The surface that the binder covers belongs to a bacterial DUF1844 domain-containing protein. It consists of two helical stretches, a proline-rich segment leading into the first of them, and a loop following it that mixes acidic and hydrophobic side chains. The binder is a 66-residue, three-helix minibinder. Every structure and binding effect described here is computed, and none has been measured.

Target sequence: MATRDTDRPTNDTGERDNTCRQTPPLPDVTFSTFVLSLNTSALCHLGEMDDPVSGKRCVDLVLAKQAIDTLALLQEKTAGNLTEEEAALLEHILFDLRLRFVKAKA

Starting binder sequence: EISSEFERLLEYLRENYGFSDSFLEQLKELFTYYAEFLESRGLSPEEIEAILAEGFLFFAEPFARR

Here is the predicted structure of the unmutated complex.
């Protein structure tokens, strides 16, 4: 049995010839993953974590407050609509960030 | 409690997003902190890792834009 040259696959592994950049895997978007993302951003702006790429600690309290206010808005708008776990996580995040915000202003 | 899957996520972030080693160590600390919290709420190790890993990956997504 001979395979025709016109029918042969030019790259039988595919991934070997993948020259365009692949979009990284996107995370599942849930309420919990969303608020954890905002928490991480707020911690960076508070100077509690370094900038992810530069490794420098940069405080931006305007952006930190914006992230905290966004989380507070979410808490208000979702009241009564969250699972117990989602509500507990968000409440804990806000408590922690507000304490760190006060510390950062001192 | 920090799984090999989470360690692979940290390597993925370093290699594909250029995250610094200091930030990645801080991310492990943040993972541990919230993993203990979520465990106290009754979540399973699988649920905890999924939530935290996906949350950190969601945070990282804007940095993938060259």

At the start, the binder's second helix spans from the target's loop at Met49, Asp50 and Pro52 to the target's helix at Ala88, Leu89 and His92. Its third helix lies over target Pro27 and the helical face from target Thr33 to Ser41. Each step makes replacements in the running best binder and is compared with it.

Step 1 makes Tyr34Val and Glu61Tyr, and predicted affinity falls. Tyr34 rests against target Leu89, His92 and Ile93, whereas the shorter valine meets only target Leu36. Tyr61 gains contact with target Pro24 and Leu26, and binder Tyr33 forms a hydrogen bond to target Asp96. These mixed changes do not show which replacement is responsible, and neither is kept.

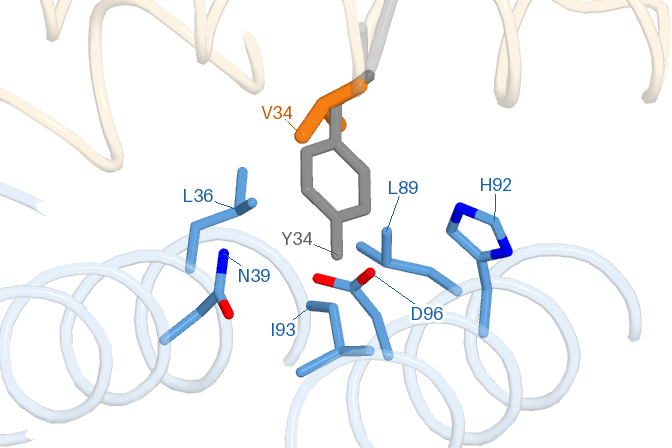
Tyr34Val near target Leu36, Leu89, His92 and Ile93, with the old side chain gray, the new one orange and the target's residues blue. Here and below, any dashes link polar atoms that lie close in one sampled model; the discussion ignores those that don't recur across predictions.

Step 2 combines Gln26Tyr, Leu52Trp and Phe58Met, which are expected to hurt greatly. The binder can no longer be placed reliably. Before the change, Gln26 hydrogen-bonds to both the backbone and side chain of target Asp50, Leu52 touches target Leu36, and Phe58 covers target Pro27, Val29, Thr33, Phe34 and Ser37. Lost hydrogen bonds or crowding by tryptophan could each contribute.

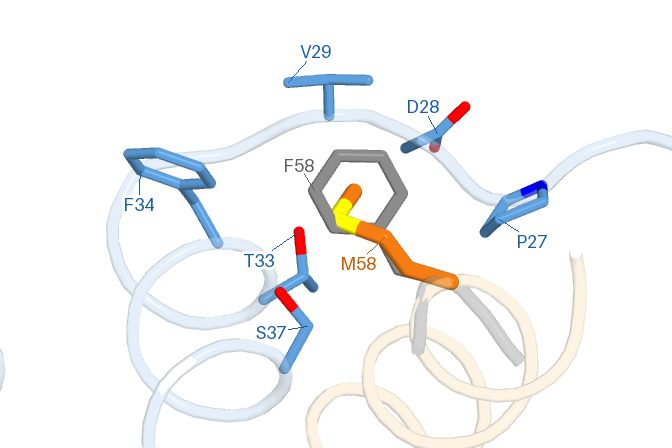
Phe58Met among target Pro27, Val29, Thr33, Phe34 and Ser37.

With Tyr34Thr and Phe58Gln in step 3, predicted affinity rises. Gln58 keeps the ring's contacts with target Val29, Phe34 and Ser37 and hydrogen-bonds to target Thr33, so an amide may suit this partly polar patch. Thr34 only grazes target Leu36, but binder Leu30 now reaches target Thr40, and binder Tyr33 switches its hydrogen bond from target His92 to Asp96. Binder Glu54 also loses its close approach to the like charge of target Asp28. Both replacements enter the running best.

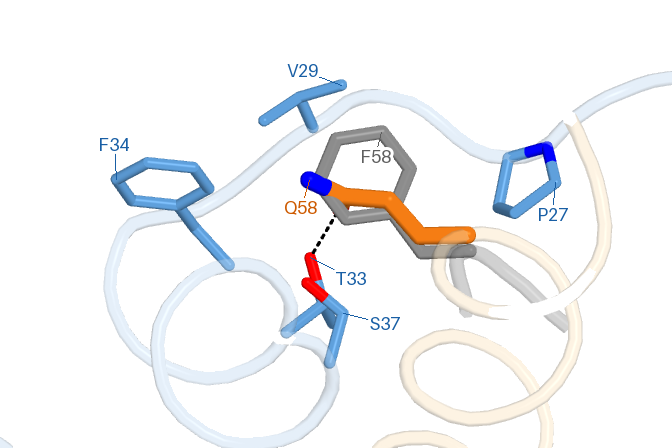
Phe58Gln beside target Val29, Thr33, Phe34 and Ser37.

Step 4 brings Asn16Gln and Phe59His, and predicted affinity falls steeply, leaving no dependable model of the complex. Asn16 has no lasting target contact, while Phe59 lies across target Ser37, Thr40, Ser41 and Pro52. A smaller, more polar ring at this junction of helix and loop is the likelier cause.

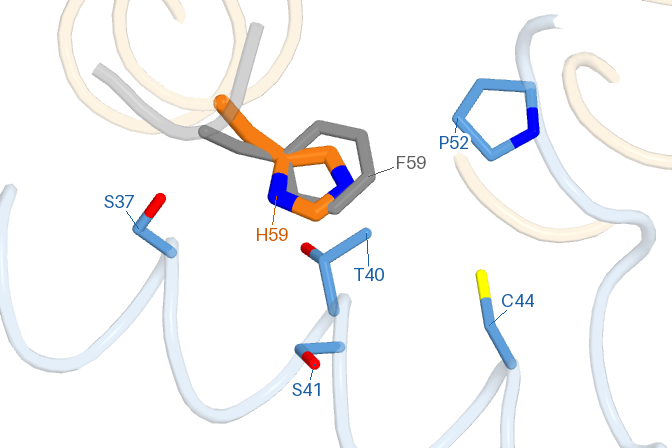
Phe59His with target Ser37, Thr40, Ser41, Cys44 and Pro52.

Arg41Val and Gly55Leu, in step 5, are expected to hurt badly. Arg41, at the end of the second helix, forms a salt bridge with target Glu85, which valine cannot do. Gly55 lies close over target Thr33, Leu36 and Ser37, where leucine may not fit. The variant's placement is uncertain, so both explanations are inferences.

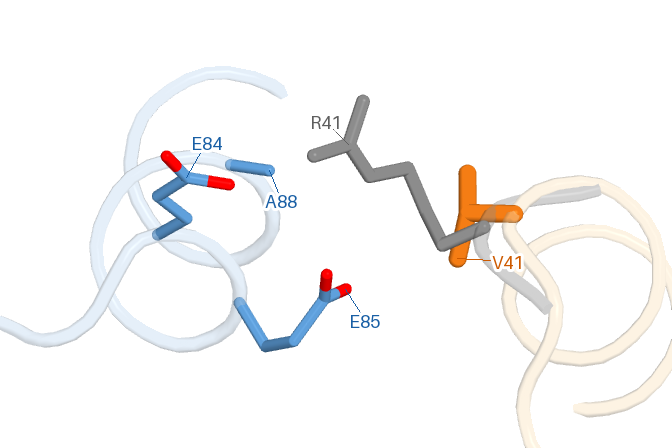
Arg41Val, laid onto the earlier design's pose, near target Glu84, Glu85 and Ala88.

Step 6 introduces Gly18Leu, Gln26Lys and Ile51Val. Predicted affinity falls sharply, and no clear binding mode emerges. Gly18 and Ile51 only brush the target, although glycine may permit a loop shape that leucine resists. Lysine complements the charge of target Asp50, but its side chain cannot both donate and accept hydrogen bonds as that of Gln26 can.

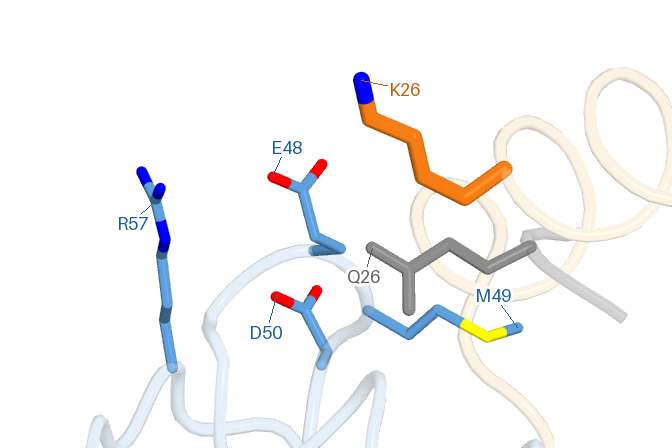
Gln26Lys facing target Glu48, Met49, Asp50 and Arg57.

In step 7, Leu27Met and Gln58Phe are expected to hurt. The restored ring covers target Val29, Thr33, Phe34 and Ser37 but gives up the hydrogen bond. Met27 makes only faint contact with target Met49, and binder Leu30 loses target Thr40. This fits a preference for glutamine at position 58, though the accompanying replacement may share the blame.

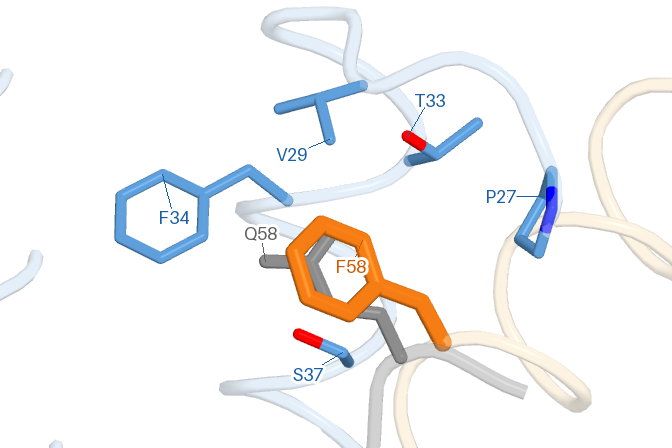
Gln58Phe against target Val29, Thr33, Phe34 and Ser37.

Step 8 pairs Phe19His with Leu30Met, and predicted affinity falls a long way, with the complex poorly defined. In the running best, Phe19 leans on target Pro52 from the binder's first loop, and Leu30 sits among target Thr40, Leu43 and Met49. Polar histidine and longer, more flexible methionine may match these sites less well.

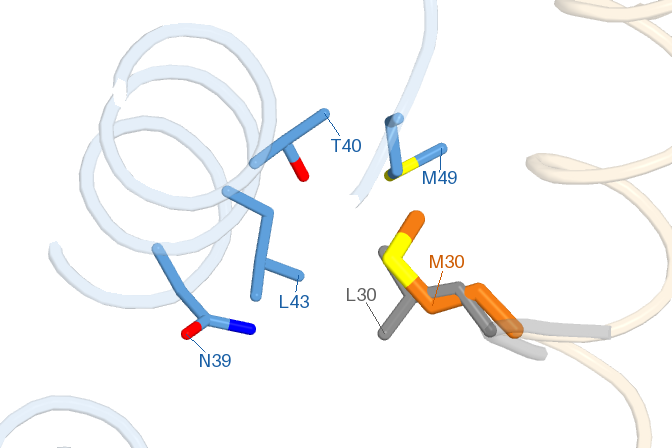
Leu30Met, laid onto the earlier design's pose, beside target Thr40, Leu43 and Met49.

Asn16His, Ser20Lys and Phe63Val, in step 9, leave predicted affinity about level. Position 20 keeps its hydrogen bond to target Pro52, which runs from backbone to backbone, and lysine adds contact with target Val53, Ser54 and Gly55. Val63 still touches target Pro52, and His16 finds no steady partner. Elsewhere, binder Glu61 gains a hydrogen bond to target Thr23 while binder Arg41 loses its salt bridge, so gains and losses may cancel. The running best is unchanged.

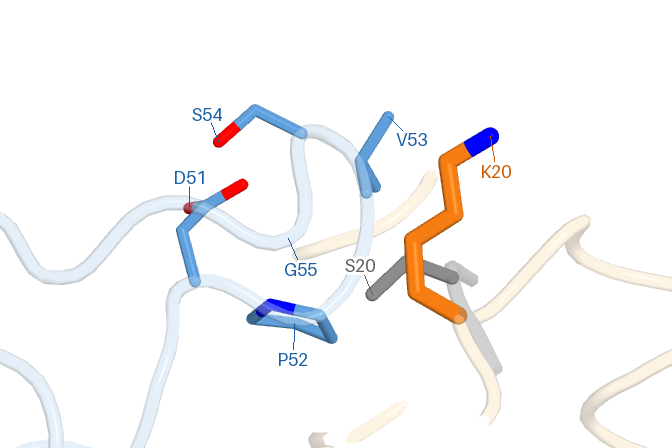
Ser20Lys along the target loop from Asp51 to Gly55.

Step 10 tries Gly18Leu with Ser22Tyr, a pair expected to hurt severely. Ser22, at the start of the second helix, hydrogen-bonds to target Asp50, and tyrosine would hold its hydroxyl much farther out. Loss of the loop glycine, shared with step 6, is also suspect. The modelled complex is too uncertain to show new contacts.

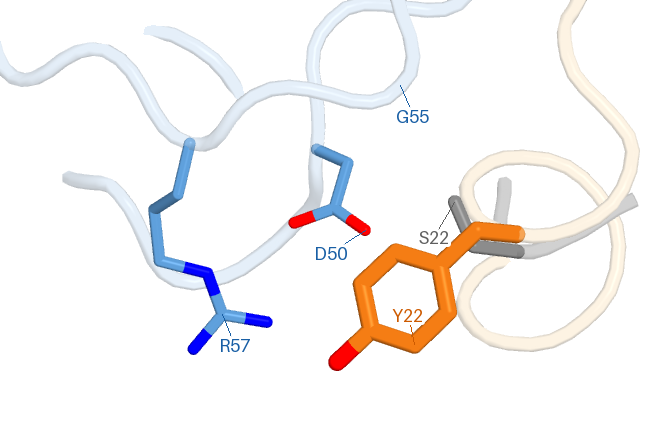
Ser22Tyr, laid onto the earlier design's pose, near target Asp50, Gly55 and Arg57.

After Phe23Tyr and Leu30Asn in step 11, predicted affinity falls heavily and the binder has no convincing position. Phe23 lies against target Cys44, Met49 and Pro52, and binder Leu30 shares that methionine. Both replacements bring polar groups into a largely hydrophobic cluster, where they probably shed water without finding good partners.

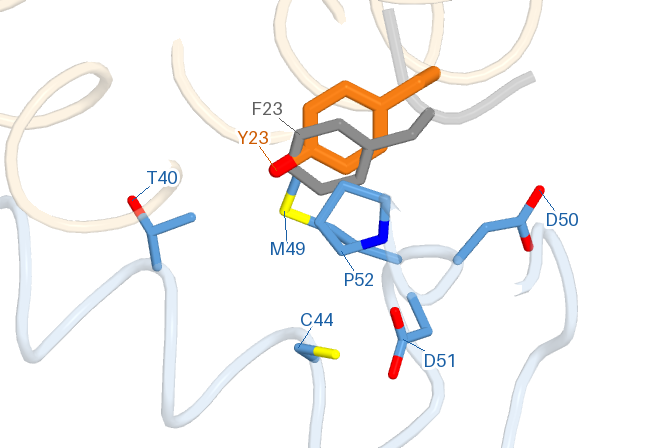
Phe23Tyr among target Cys44, Met49 and Pro52.

Step 12, Tyr17Leu with Gln26Tyr, is expected to hurt greatly, again without a reliable structure. Tyr17 merely skims target Val53, so suspicion rests more on the hydrogen bonds between binder Gln26 and target Asp50. Steps 2 and 6 point the same way, although none changes Gln26 alone.

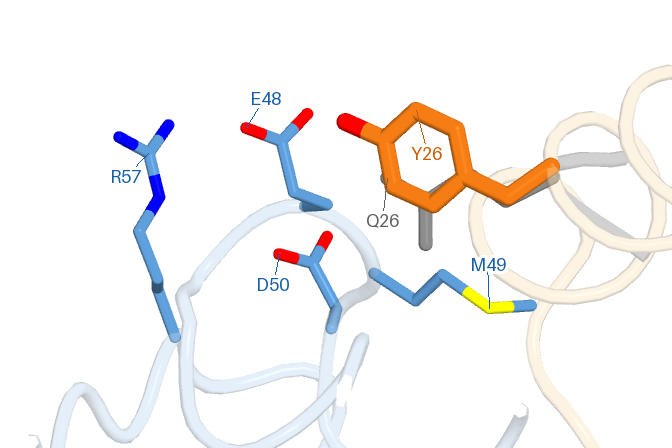
Gln26Tyr next to target Glu48, Met49, Asp50 and Arg57.

Step 13 makes Tyr12Arg, Glu54Lys and Leu57Phe, and predicted affinity falls far. Arg12 only grazes target Pro24, Lys54 retains the contacts with target Pro27 and Thr33, and Phe57 lies more fully on target Leu26 and Pro27 than leucine does. Binder Arg41 loses its salt bridge, but that also happens in step 9, so the contacts do not explain so large a fall.

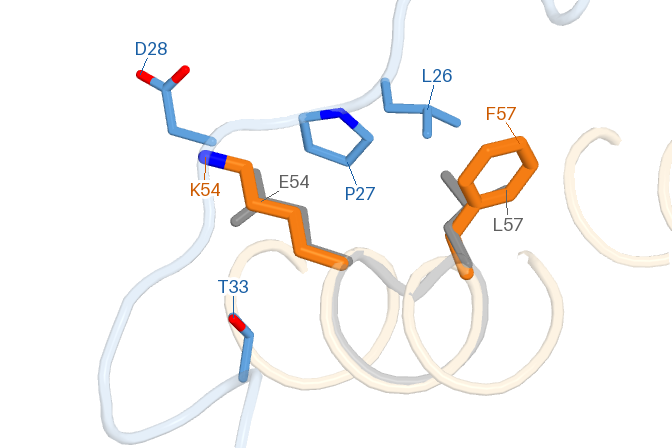
Glu54Lys and Leu57Phe near target Leu26, Pro27, Asp28 and Thr33.

Phe37Ile and Glu54Tyr, in step 14, are expected to hurt a great deal. Phe37 spans target Ala88, Leu89 and His92, while isoleucine reaches only the histidine. Tyr54 keeps target Thr33 but loses target Pro27. The links from binder Tyr33 to target Asp96 and from binder Arg41 to target Glu85 also disappear, suggesting that the broad ring at position 37 helps seat this end of the second helix.

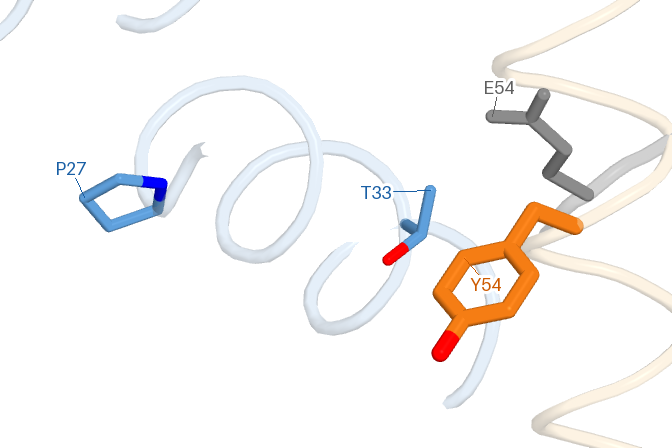
Glu54Tyr beside target Pro27 and Thr33.

Step 15 combines Glu54Asn, Gly55Ala and Glu61Tyr, and predicted affinity rises. Asn54 preserves contact with target Pro27 and Thr33 without a charge. Ala55 settles onto target Thr33 and Leu36, which glycine hardly reaches, and alanine also generally favors a helix. Tyr61 makes firmer contact than glutamate with target Leu26, and binder Leu27 closes onto target Met49. Better packing is a plausible explanation, but no single replacement can take the credit, and Glu61Tyr is also part of the unfavorable step 1. All three join the running best.

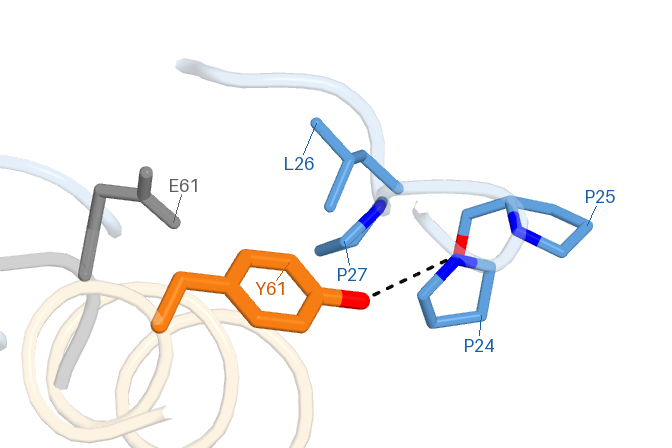
Glu61Tyr beside target Pro24, Pro25, Leu26 and Pro27.

With Arg8Asp, Asn16His and Ser20Lys in step 16, predicted affinity is essentially unchanged. Positions 8 and 16, on the first helix, have no steady target contact before or after. Lys20 again keeps the backbone hydrogen bond and extends along target Val53 to Gly55, with no evident benefit. None is carried forward.

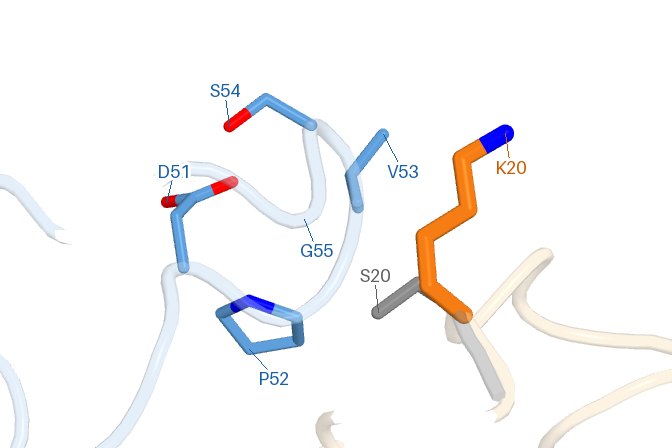
Ser20Lys with target Pro52, Val53, Ser54 and Gly55.

Step 17 introduces Ala55Asp and Phe63Tyr, which are expected to hurt severely, and the binder's orientation becomes uncertain. Aspartate would put a charge where the methyl of Ala55 meets target Thr33 and Leu36, which is probably costly. Tyr63 adds a hydroxyl near target Pro52 and may contribute too.

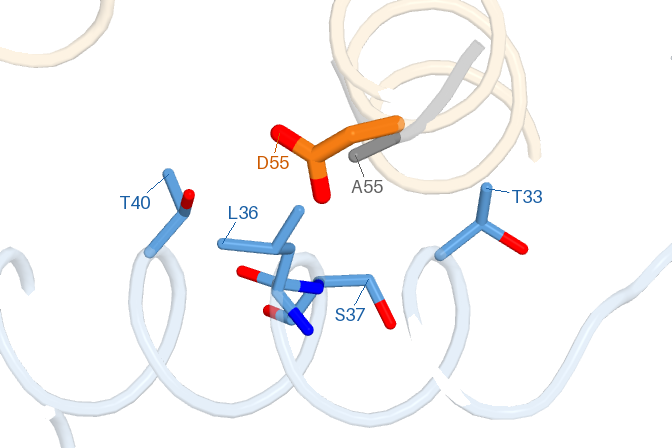
Ala55Asp over target Thr33, Leu36, Ser37 and Thr40.

The best design overall is that of step 15, carrying Tyr34Thr, Glu54Asn, Gly55Ala, Phe58Gln and Glu61Tyr. Its predicted affinity is higher than at the start, and its interface is modelled with confidence.

Final binder sequence: EISSEFERLLEYLRENYGFSDSFLEQLKELFTYTAEFLESRGLSPEEIEAILANAFLQFAYPFARR

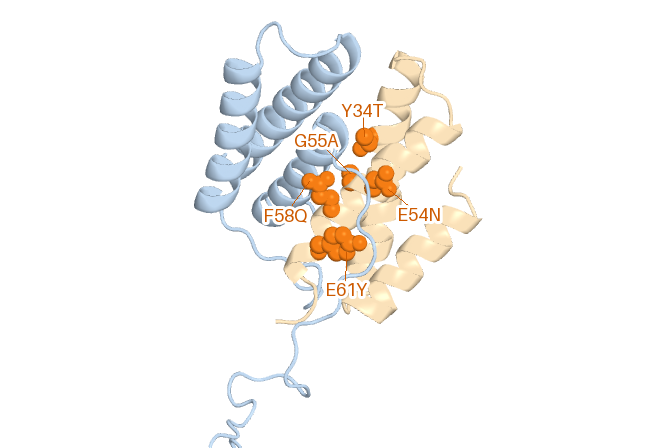
The whole final complex, with the target pale blue, the binder pale orange and the side chains that differ from the start as orange spheres.

Because replacements always come in groups, preferences at single positions remain inferences. The predictions favor a hydrophobic center, with binder Phe19, Phe23, Leu30 and Phe59 covering target Thr40, Leu43, Cys44, Met49 and Pro52, and a broad ring at binder position 37 against target Ala88, Leu89 and His92. Around these they favor polar side chains of suitable reach: Ser22 and Gln26 for target Asp50, Tyr33 for target Asp96, Arg41 for target Glu85 and Gln58 for target Thr33. The favored combination also has threonine at binder position 34, a neutral amide at 54, a small nonpolar side chain at 55 and a ring at 61.

Binder positions 8, 16 and 20 appear to tolerate the replacements tried. The predictions argue against polar groups in the hydrophobic center, bulk or charge at position 55, loss of the loop glycine at 18, and larger side chains in place of those that hydrogen-bond to target Asp50.